Student: The target is UPF0125 protein NCTC10465_00293, from Moraxellaceae: MITVDIAFAPDSQTQLRLTLQLADNSRVIDAVNATGWQQQYPQIFSYSVGVFSHKLDWQSAINTGDRIEIYRPLTIDPQNKRKLLSKKSNR

The starting nanobody, numbered sequentially along its chain, is: EVQLVESGGGLVQPGRSLTLSCAASGFDFSTTNMGWYRQAPGKQRELVAAIGPEIFLYADSVKGRFTISRDNAKNSIYLQMNSLRPEDTALYYCAARDPRTHYWAYWGQGTQVTVSS

The two are predicted to dock like this:
């Protein structure tokens, strides 16, 4: 079995951190499936993942001692981001 | 019918230990991922620990203090809670994942753990 840490900040007020023990030859997607986070955050599989600040993909192998990080995209879509930035400029 | 029945909660002083038990029936216990959630007053329910055929999982806040275990012969899971602190005060729920949806779909009624002087 392998032991990994996993961290996910689904919003600015929430930090989820778990330690997992998984079967040998597990991949990033196996770690996230084990958490059950997809139940509350079904968009989680659309996010980027990485280890030690290196971007990986969901099928990448993981090893004991890895810290898996799930990077959410900006919460503001491009159209709303432009509107928000324009408002800030005018103020 | 799926049933999860928790026991072992109570009032304890800080630094003491408790063991929670959850007896399960109505599904294939040995292949099912099961776990413990807790909910403190005014907070969202949080996953504390989980166990499956090939997984173990702990929240960082309890790692090293709590131990989840499973006894397939008794269709039961346990949570050994050591070095209890006031912040562990919560209603503790046993939960099981539905193998078809992979959601935490089955829940017990909860057992109260209160840690205070």
């Amino acid at each position: 079995m392998i032991t990994v840490d996993i961290a996910f900040a689904p919003d600015s007020q929430t930090q989820l951190r778990l330690t997992l023990q998984l079967a040998d030859n597990s991949r990033v997607i196996d770690a996230v499936n084990a958490t059950g986070w997809q139940q509350q955050y079904p968009q989680i599989f659309s996010y980027s993942v990485g280890v030690f600040s290196h971007k990986l993909d969901w099928q990448s192998a993981i090893n004991t001692g890895d810290r898996i990080e799930i990077y959410r995209p900006l919460t503001i879509d491009p159209q709303n981001k432009r509107k928000l930035l324009s408002k800030k400029s005018n103020r | 019918e799926v049933q999860l029945v928790e026991s072992g909660g109570g009032l304890v002083q800080p630094g003491r230990s408790l063991t929670l038990s959850c007896a399960a029936s109505g599904f294939d216990f040995s292949t099912t991922n099961m776990g413990w959630y807790r909910q403190a007053p005014g907070k969202q329910r949080e996953l504390v620990a989980a166990i499956g055929p090939e997984i173990f999982l702990y929240a960082d806040s309890v790692k090293g203090r709590f131990t989840i275990s499973r006894d397939n012969a008794k269709n039961s899971i346990y949570l050994q809670m050591n070095s209890l602190r006031p912040e562990d005060t919560a209603l503790y729920y046993c939960a099981a994942r539905d193998p078809r949806t992979h959601y935490w779909a089955y829940w017990g009624q909860g057992t109260q753990v209160t840690v205070s002087s």

Tutor: Every structure and binding change here is a computational prediction, not a measurement.

Student: Is mutating the binder's Leu57 to Glu tolerated without loss of affinity?

Tutor: No, predicted affinity is lost. Leu57, in CDR2, rests against the target's Leu18 and Leu20, whereas the Glu design has no reliable bound arrangement. A charged carboxylate is probably costly to bury against two leucines.

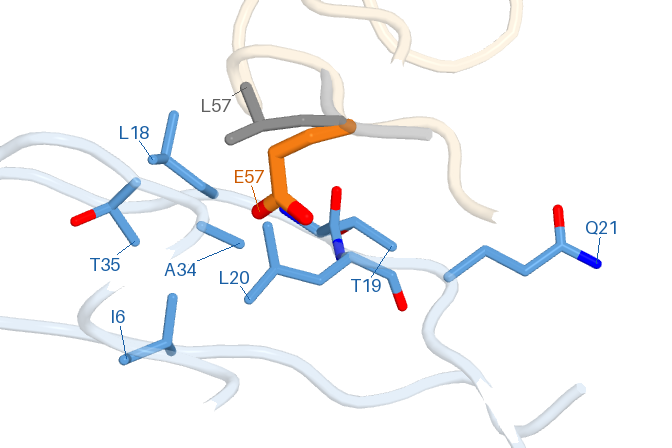
Leu57 to Glu, overlaid on the earlier pose near target Leu18 and Leu20, with the old side chain gray, the new one orange and target residues blue. Each close-up shows one of several predicted models, with close polar atoms joined by dashes; the discussion ignores those that don't recur across predictions.

Student: Quick check on Tyr103 to Ser: gain, loss, or wash?

Tutor: A predicted loss. The binder's Tyr103, in CDR3, lies against target Gln39, and with Ser the docking becomes uncertain. Ser keeps a hydroxyl but gives up the ring, which suggests that the broad, flat surface is what counts.

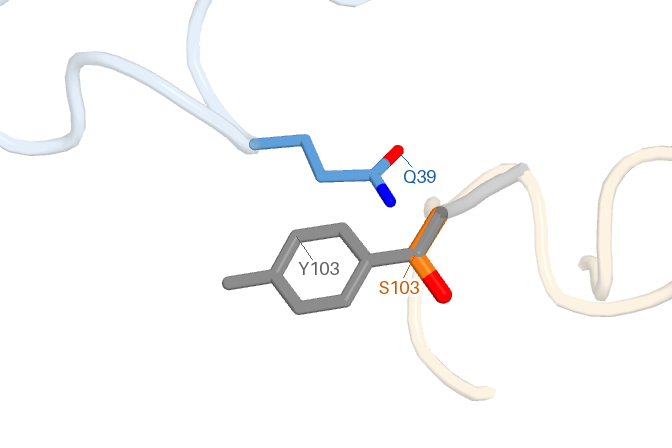
Tyr103 to Ser, overlaid on the earlier pose beside target Gln39.

Student: Does the Leu57 to Ile design outperform the baseline, still our starting sequence?

Tutor: Yes, by a large predicted margin, and it becomes the baseline. Ile keeps the contacts with target Leu18 and Leu20 on the strand and adds Ala34 on the helix. It is the same size as Leu but branches closer to the backbone, a shape that seems to fit this hydrophobic patch better.

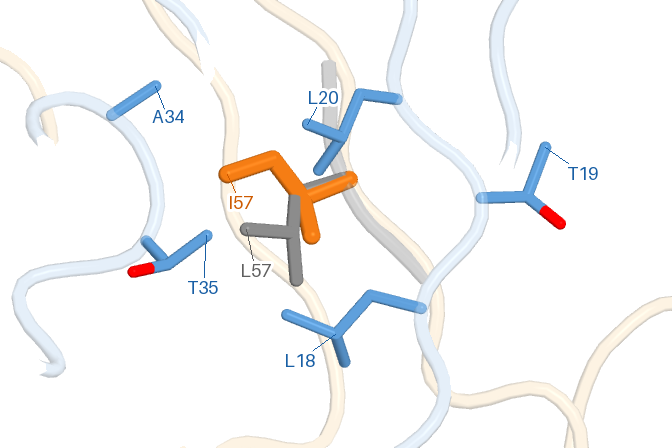
Leu57 to Ile among target Leu18, Leu20 and Ala34.

Student: Which direction does binding move with Phe56 to Asn?

Tutor: Sharply downward, in the prediction. In CDR2, Phe56 leans on target Met1 and Gln21, and its backbone hydrogen-bonds to that of Gln21. With Asn, no dependable complex emerges. A small amide probably cannot replace the ring's packing, which may also steady the backbone pairing.

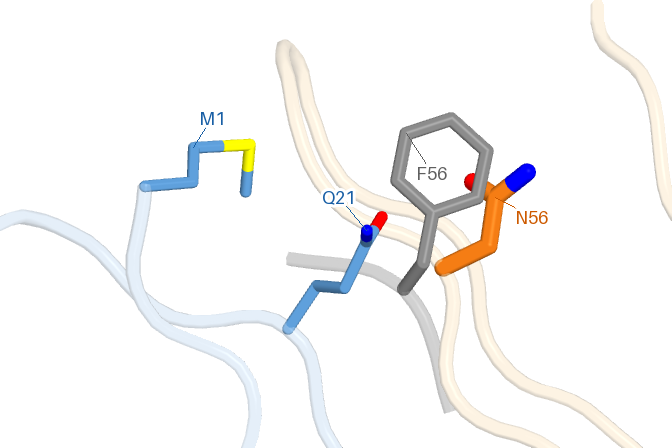
Phe56 to Asn, overlaid on the earlier pose near target Met1 and Gln21.

Student: How would you rate Glu54 to Gly for binding?

Tutor: Harmful, the prediction says. Glu54, also in CDR2, sits against target Ala23. Gly trades that packing for a backbone hydrogen bond to the same residue, and binder Lys63 gains a salt bridge with target Asp5. Those gains don't explain the decline; perhaps the lost side chain or a more flexible loop outweighs them.

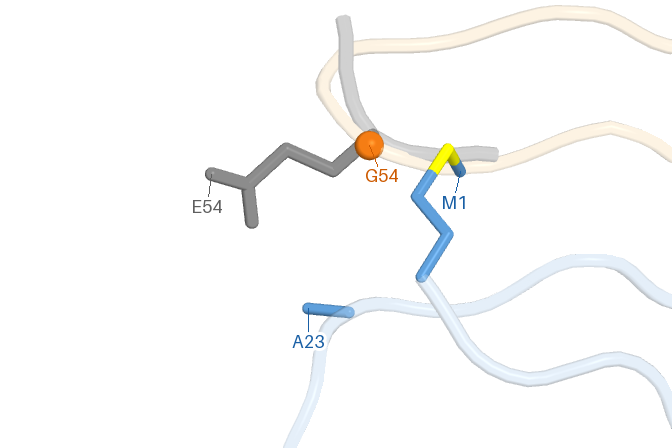
Glu54 to Gly near target Met1 and Ala23.

Student: Is Glu54 to Phe tolerated without loss of affinity?

Tutor: No, computed affinity drops. Where Glu settles against target Ala23, Phe only grazes it, along with Met1, Gln21 and Leu22. The ring apparently finds no snug site, and hydrophobic bulk offers little unless it can be buried.

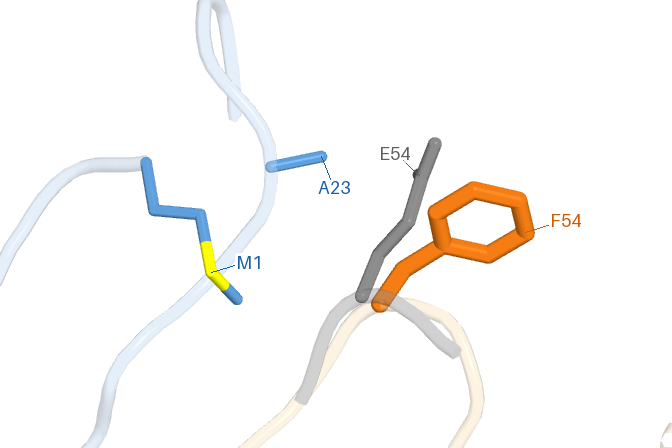
Glu54 to Phe near target Met1 and Ala23.

Student: Ile57 to Trp: gain, loss, or wash?

Tutor: A large predicted loss. Ile fits against target Leu18, Leu20 and Ala34, but the Trp design cannot be placed with confidence. Its double ring is probably too big for the space between strand and helix.

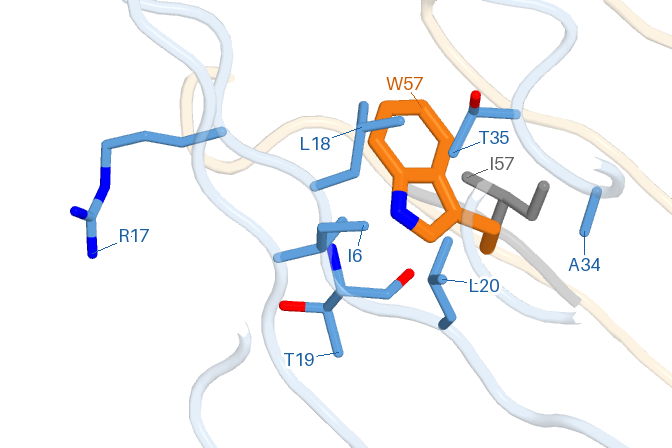
Ile57 to Trp, overlaid on the earlier pose among target Leu18, Leu20 and Ala34.

Student: Does Tyr103 to Phe outperform the baseline?

Tutor: No, they are predicted to perform alike, so Tyr stays. Both rings lie against target Gln39. The hydroxyl looks dispensable, which agrees with the Ser design in pointing to the ring.

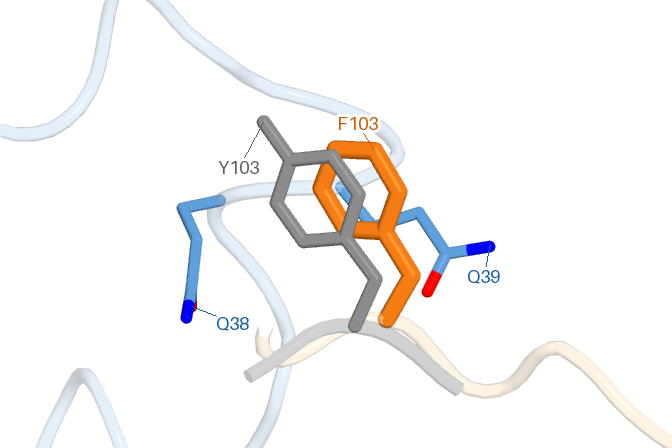
Tyr103 to Phe beside target Gln38 and Gln39.

Student: Which way does binding move with Ile57 to Gln?

Tutor: Predicted binding falls steeply. Ile's packing with target Leu18, Leu20 and Ala34 gives way to an uncertain complex. Gln is uncharged, so alongside the Glu design it suggests that this patch disfavors polar groups generally, having little to replace the water they shed.

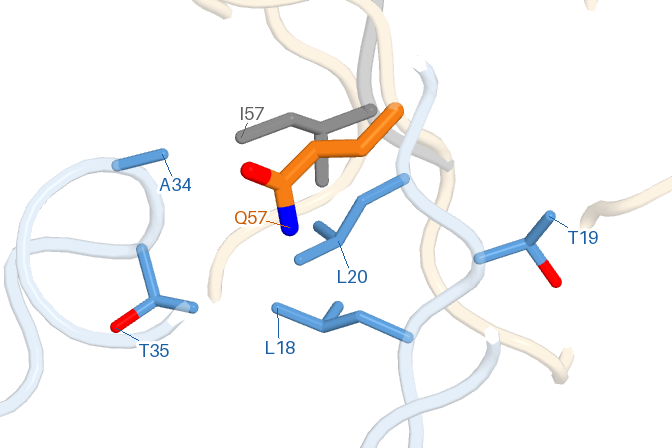
Ile57 to Gln, overlaid on the earlier pose among target Leu18, Leu20 and Ala34.

Student: Rate Ile57 to Thr for its effect on binding.

Tutor: Very harmful, as modelled, and again the binder has no trustworthy placement. Thr branches like Ile, but it is shorter and carries a hydroxyl. Branching alone seems insufficient without the nonpolar surface to cover target Leu18, Leu20 and Ala34.

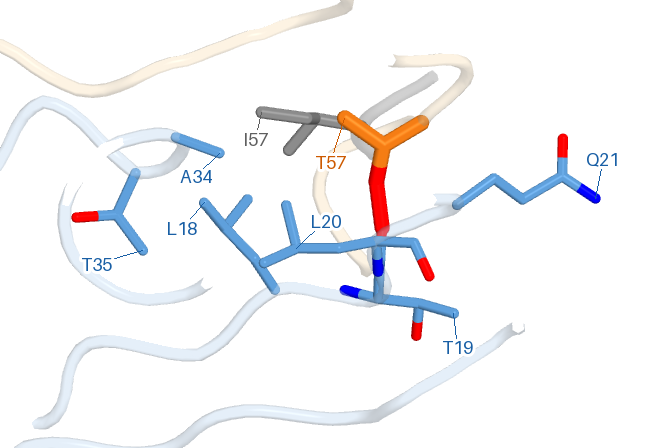
Ile57 to Thr among target Leu18, Leu20 and Ala34.

Student: Can the binder take Trp104 to Ser without losing affinity?

Tutor: Yes, predicted affinity is about unchanged, though the baseline keeps Trp. This CDR3 residue loses its hydrogen bond to the backbone of target Thr35, while its own backbone still bonds to target Gln39. Elsewhere, binder Arg97 loses its bond to target Asn33, binder Asp60 gains one to the backbone of target Thr19, and binder Tyr103 reaches target Gln38. These changes may roughly cancel.

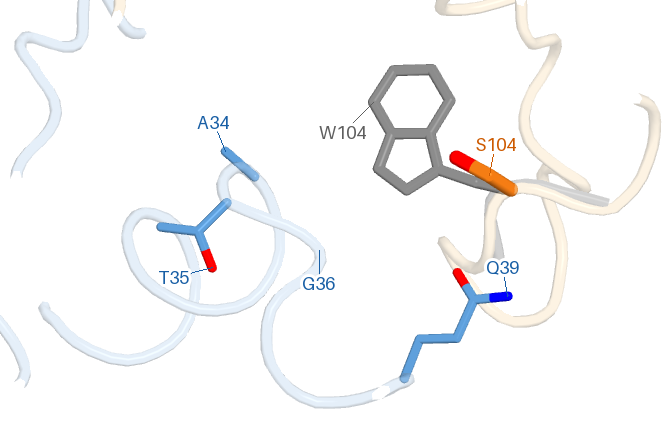
Trp104 to Ser near target Thr35 and Gln39.

Student: Quick check on Tyr58 to Ile: gain, loss, or wash?

Tutor: A predicted gain, so Ile58 joins Ile57 in the baseline. This CDR2 position pairs backbone to backbone with target Thr19. Ile keeps that bond and also presses against Thr19, while framework Leu47 in the binder picks up target Thr35. Residues that branch near the backbone favor strand conformations, which may support the pairing.

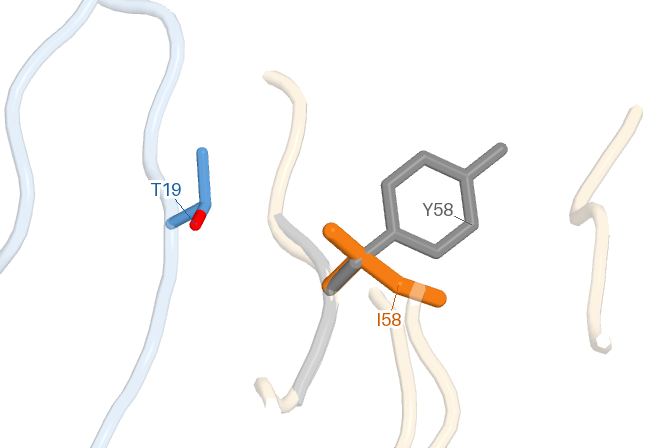
Tyr58 to Ile beside target Thr19.

Student: Does Arg97 to Thr outperform that baseline?

Tutor: No, their computed binding is similar, and Arg stays. From CDR3, Arg97 hydrogen-bonds to the backbone of target Asn33 and Ala34, while Thr makes no lasting contact. Binder Trp104 also shifts its bond from target Thr35 to Ala34. Arg's bonds seem to bring little net benefit, perhaps because water serves those backbone groups about as well.

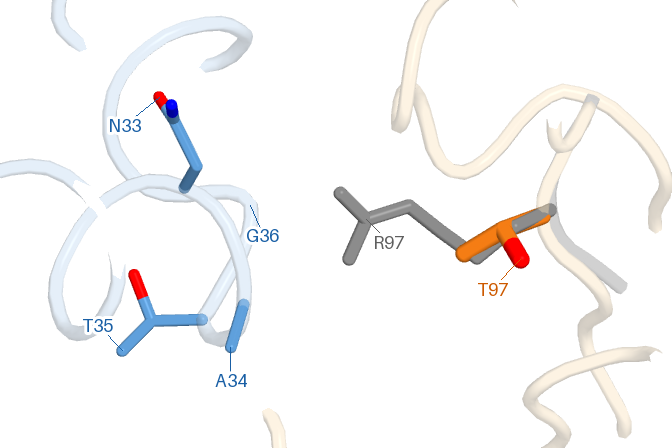
Arg97 to Thr near target Asn33 and Ala34.

Student: Which direction does binding move with Arg97 to Ile?

Tutor: Nowhere; the prediction stays about flat, and the baseline stands. Ile gives up both of Arg's hydrogen bonds and only brushes target Ala34. Other contacts may compensate: binder Ile55 meets target Leu22 and Ala34, and binder Tyr103 meets target Gln38.

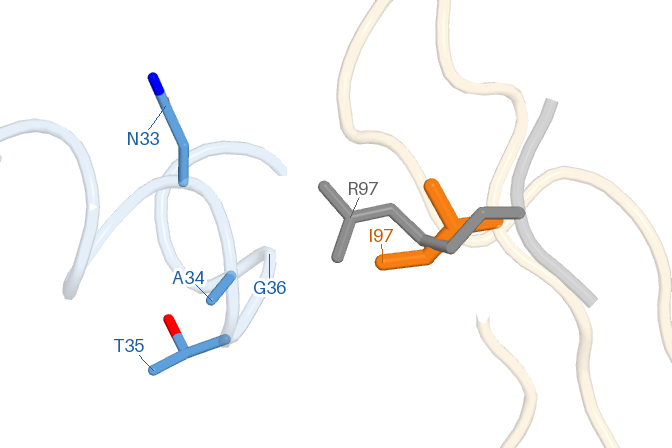
Arg97 to Ile near target Asn33 and Ala34.

Student: How do you rate Arg97 to Met?

Tutor: Beneficial, by the prediction, and Met97 enters the baseline. It also gives up Arg's bonds, and merely skims target Asn33, Ala34, Thr35 and Gly36. The clearer gains are in CDR2: Glu54 forms a backbone hydrogen bond with target Ala23, Ile55 contacts target Leu22, and Ile57 reaches target Thr35. A long, flexible, uncharged side chain may let the interface settle, but the contacts don't fully explain why Met helps when Ile does not.

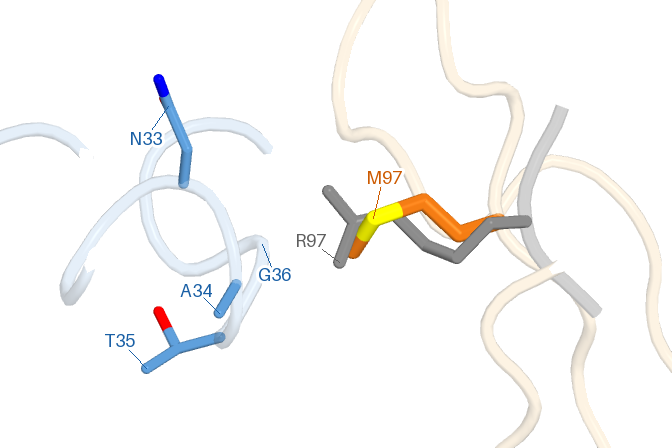
Arg97 to Met near target Asn33, Ala34, Thr35 and Gly36.

Student: Is Tyr103 to His tolerated without loss of affinity?

Tutor: Yes, with expected affinity about the same, so Tyr is retained. Tyr touches target Gln38 and Gln39 in this baseline, and His keeps only Gln39. Even a smaller, more polar ring appears sufficient against that glutamine.

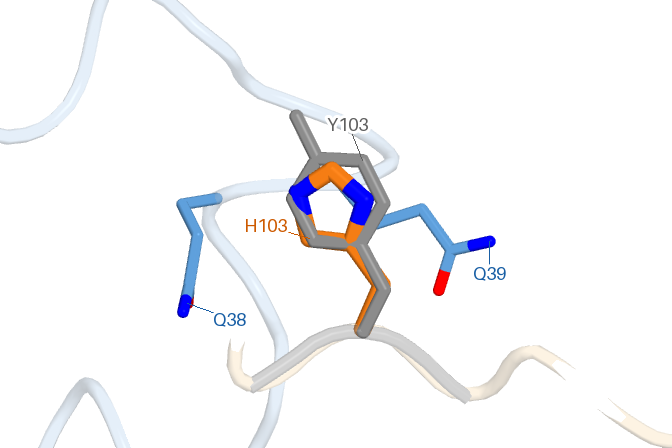
Tyr103 to His beside target Gln38 and Gln39.

Student: Phe56 to Ser: gain, loss, or wash?

Tutor: A large loss in predicted binding. Phe supplies both packing and a backbone hydrogen bond at target Gln21, while the Ser design has no convincing bound position. Ser could in principle make the same backbone bond, so, as with Asn, the missing ring is the likely cause.

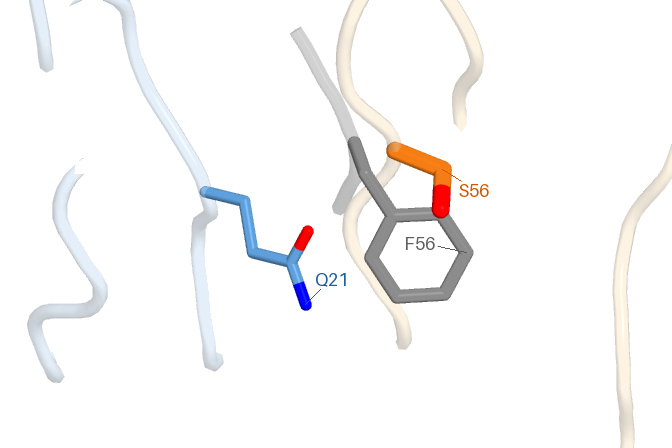
Phe56 to Ser, overlaid on the earlier pose beside target Gln21.

Student: Does Phe56 to Tyr outperform the baseline?

Tutor: No, they are modelled as binding alike, and Phe stays. Tyr preserves both the packing and the backbone bond with target Gln21. Set against Asn and Ser, this suggests that the ring matters and an added hydroxyl makes little difference.

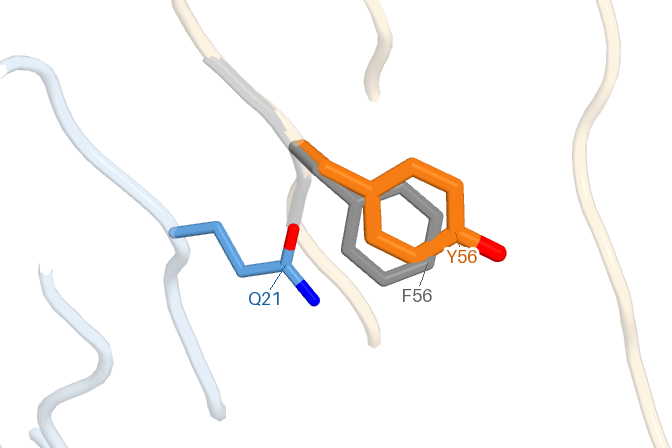
Phe56 to Tyr beside target Gln21.

Student: Which design comes out best overall?

Tutor: The one combining Leu57 to Ile, Tyr58 to Ile and Arg97 to Met. It is predicted to bind far better than the start, with a confidently modelled interface. Its sequence is: EVQLVESGGGLVQPGRSLTLSCAASGFDFSTTNMGWYRQAPGKQRELVAAIGPEIFIIADSVKGRFTISRDNAKNSIYLQMNSLRPEDTALYYCAAMDPRTHYWAYWGQGTQVTVSS

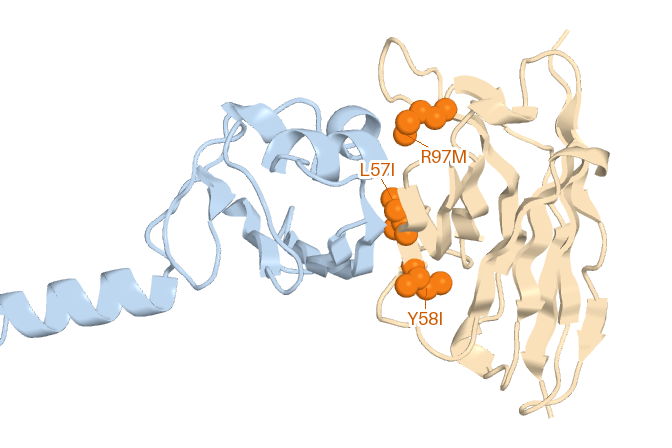
The whole final complex, with the target pale blue, the binder pale orange and the side chains that differ from the start as orange spheres.

Student: So what does this target want from a binder?

Tutor: The predictions favor a binder that runs alongside the target's strand, backbone to backbone. Binder Glu54, Phe56, Ile58 and Asp60 pair with target Ala23, Gln21, Thr19 and Arg17, respectively.

Along that stretch, position 57 looks the most demanding. It favors a medium-sized hydrophobic side chain, with Ile the best of those tried, against target Leu18, Leu20, Ala34 and Thr35. Position 56 favors an aromatic ring, Phe or Tyr, on target Gln21. Ile is preferred to Tyr at 58, and Glu to either Gly or Phe at 54.

In CDR3, the predictions favor a ring at 103 against target Gln39, whether Tyr, Phe or His. Met does best at 97, where Arg's hydrogen bonds appear dispensable. Position 104 accepts Ser as well as Trp, with its backbone bond to target Gln39 intact.

What the predictions most disfavor is a polar, charged or oversized side chain at binder position 57, or a small polar one in place of the ring at 56 or 103.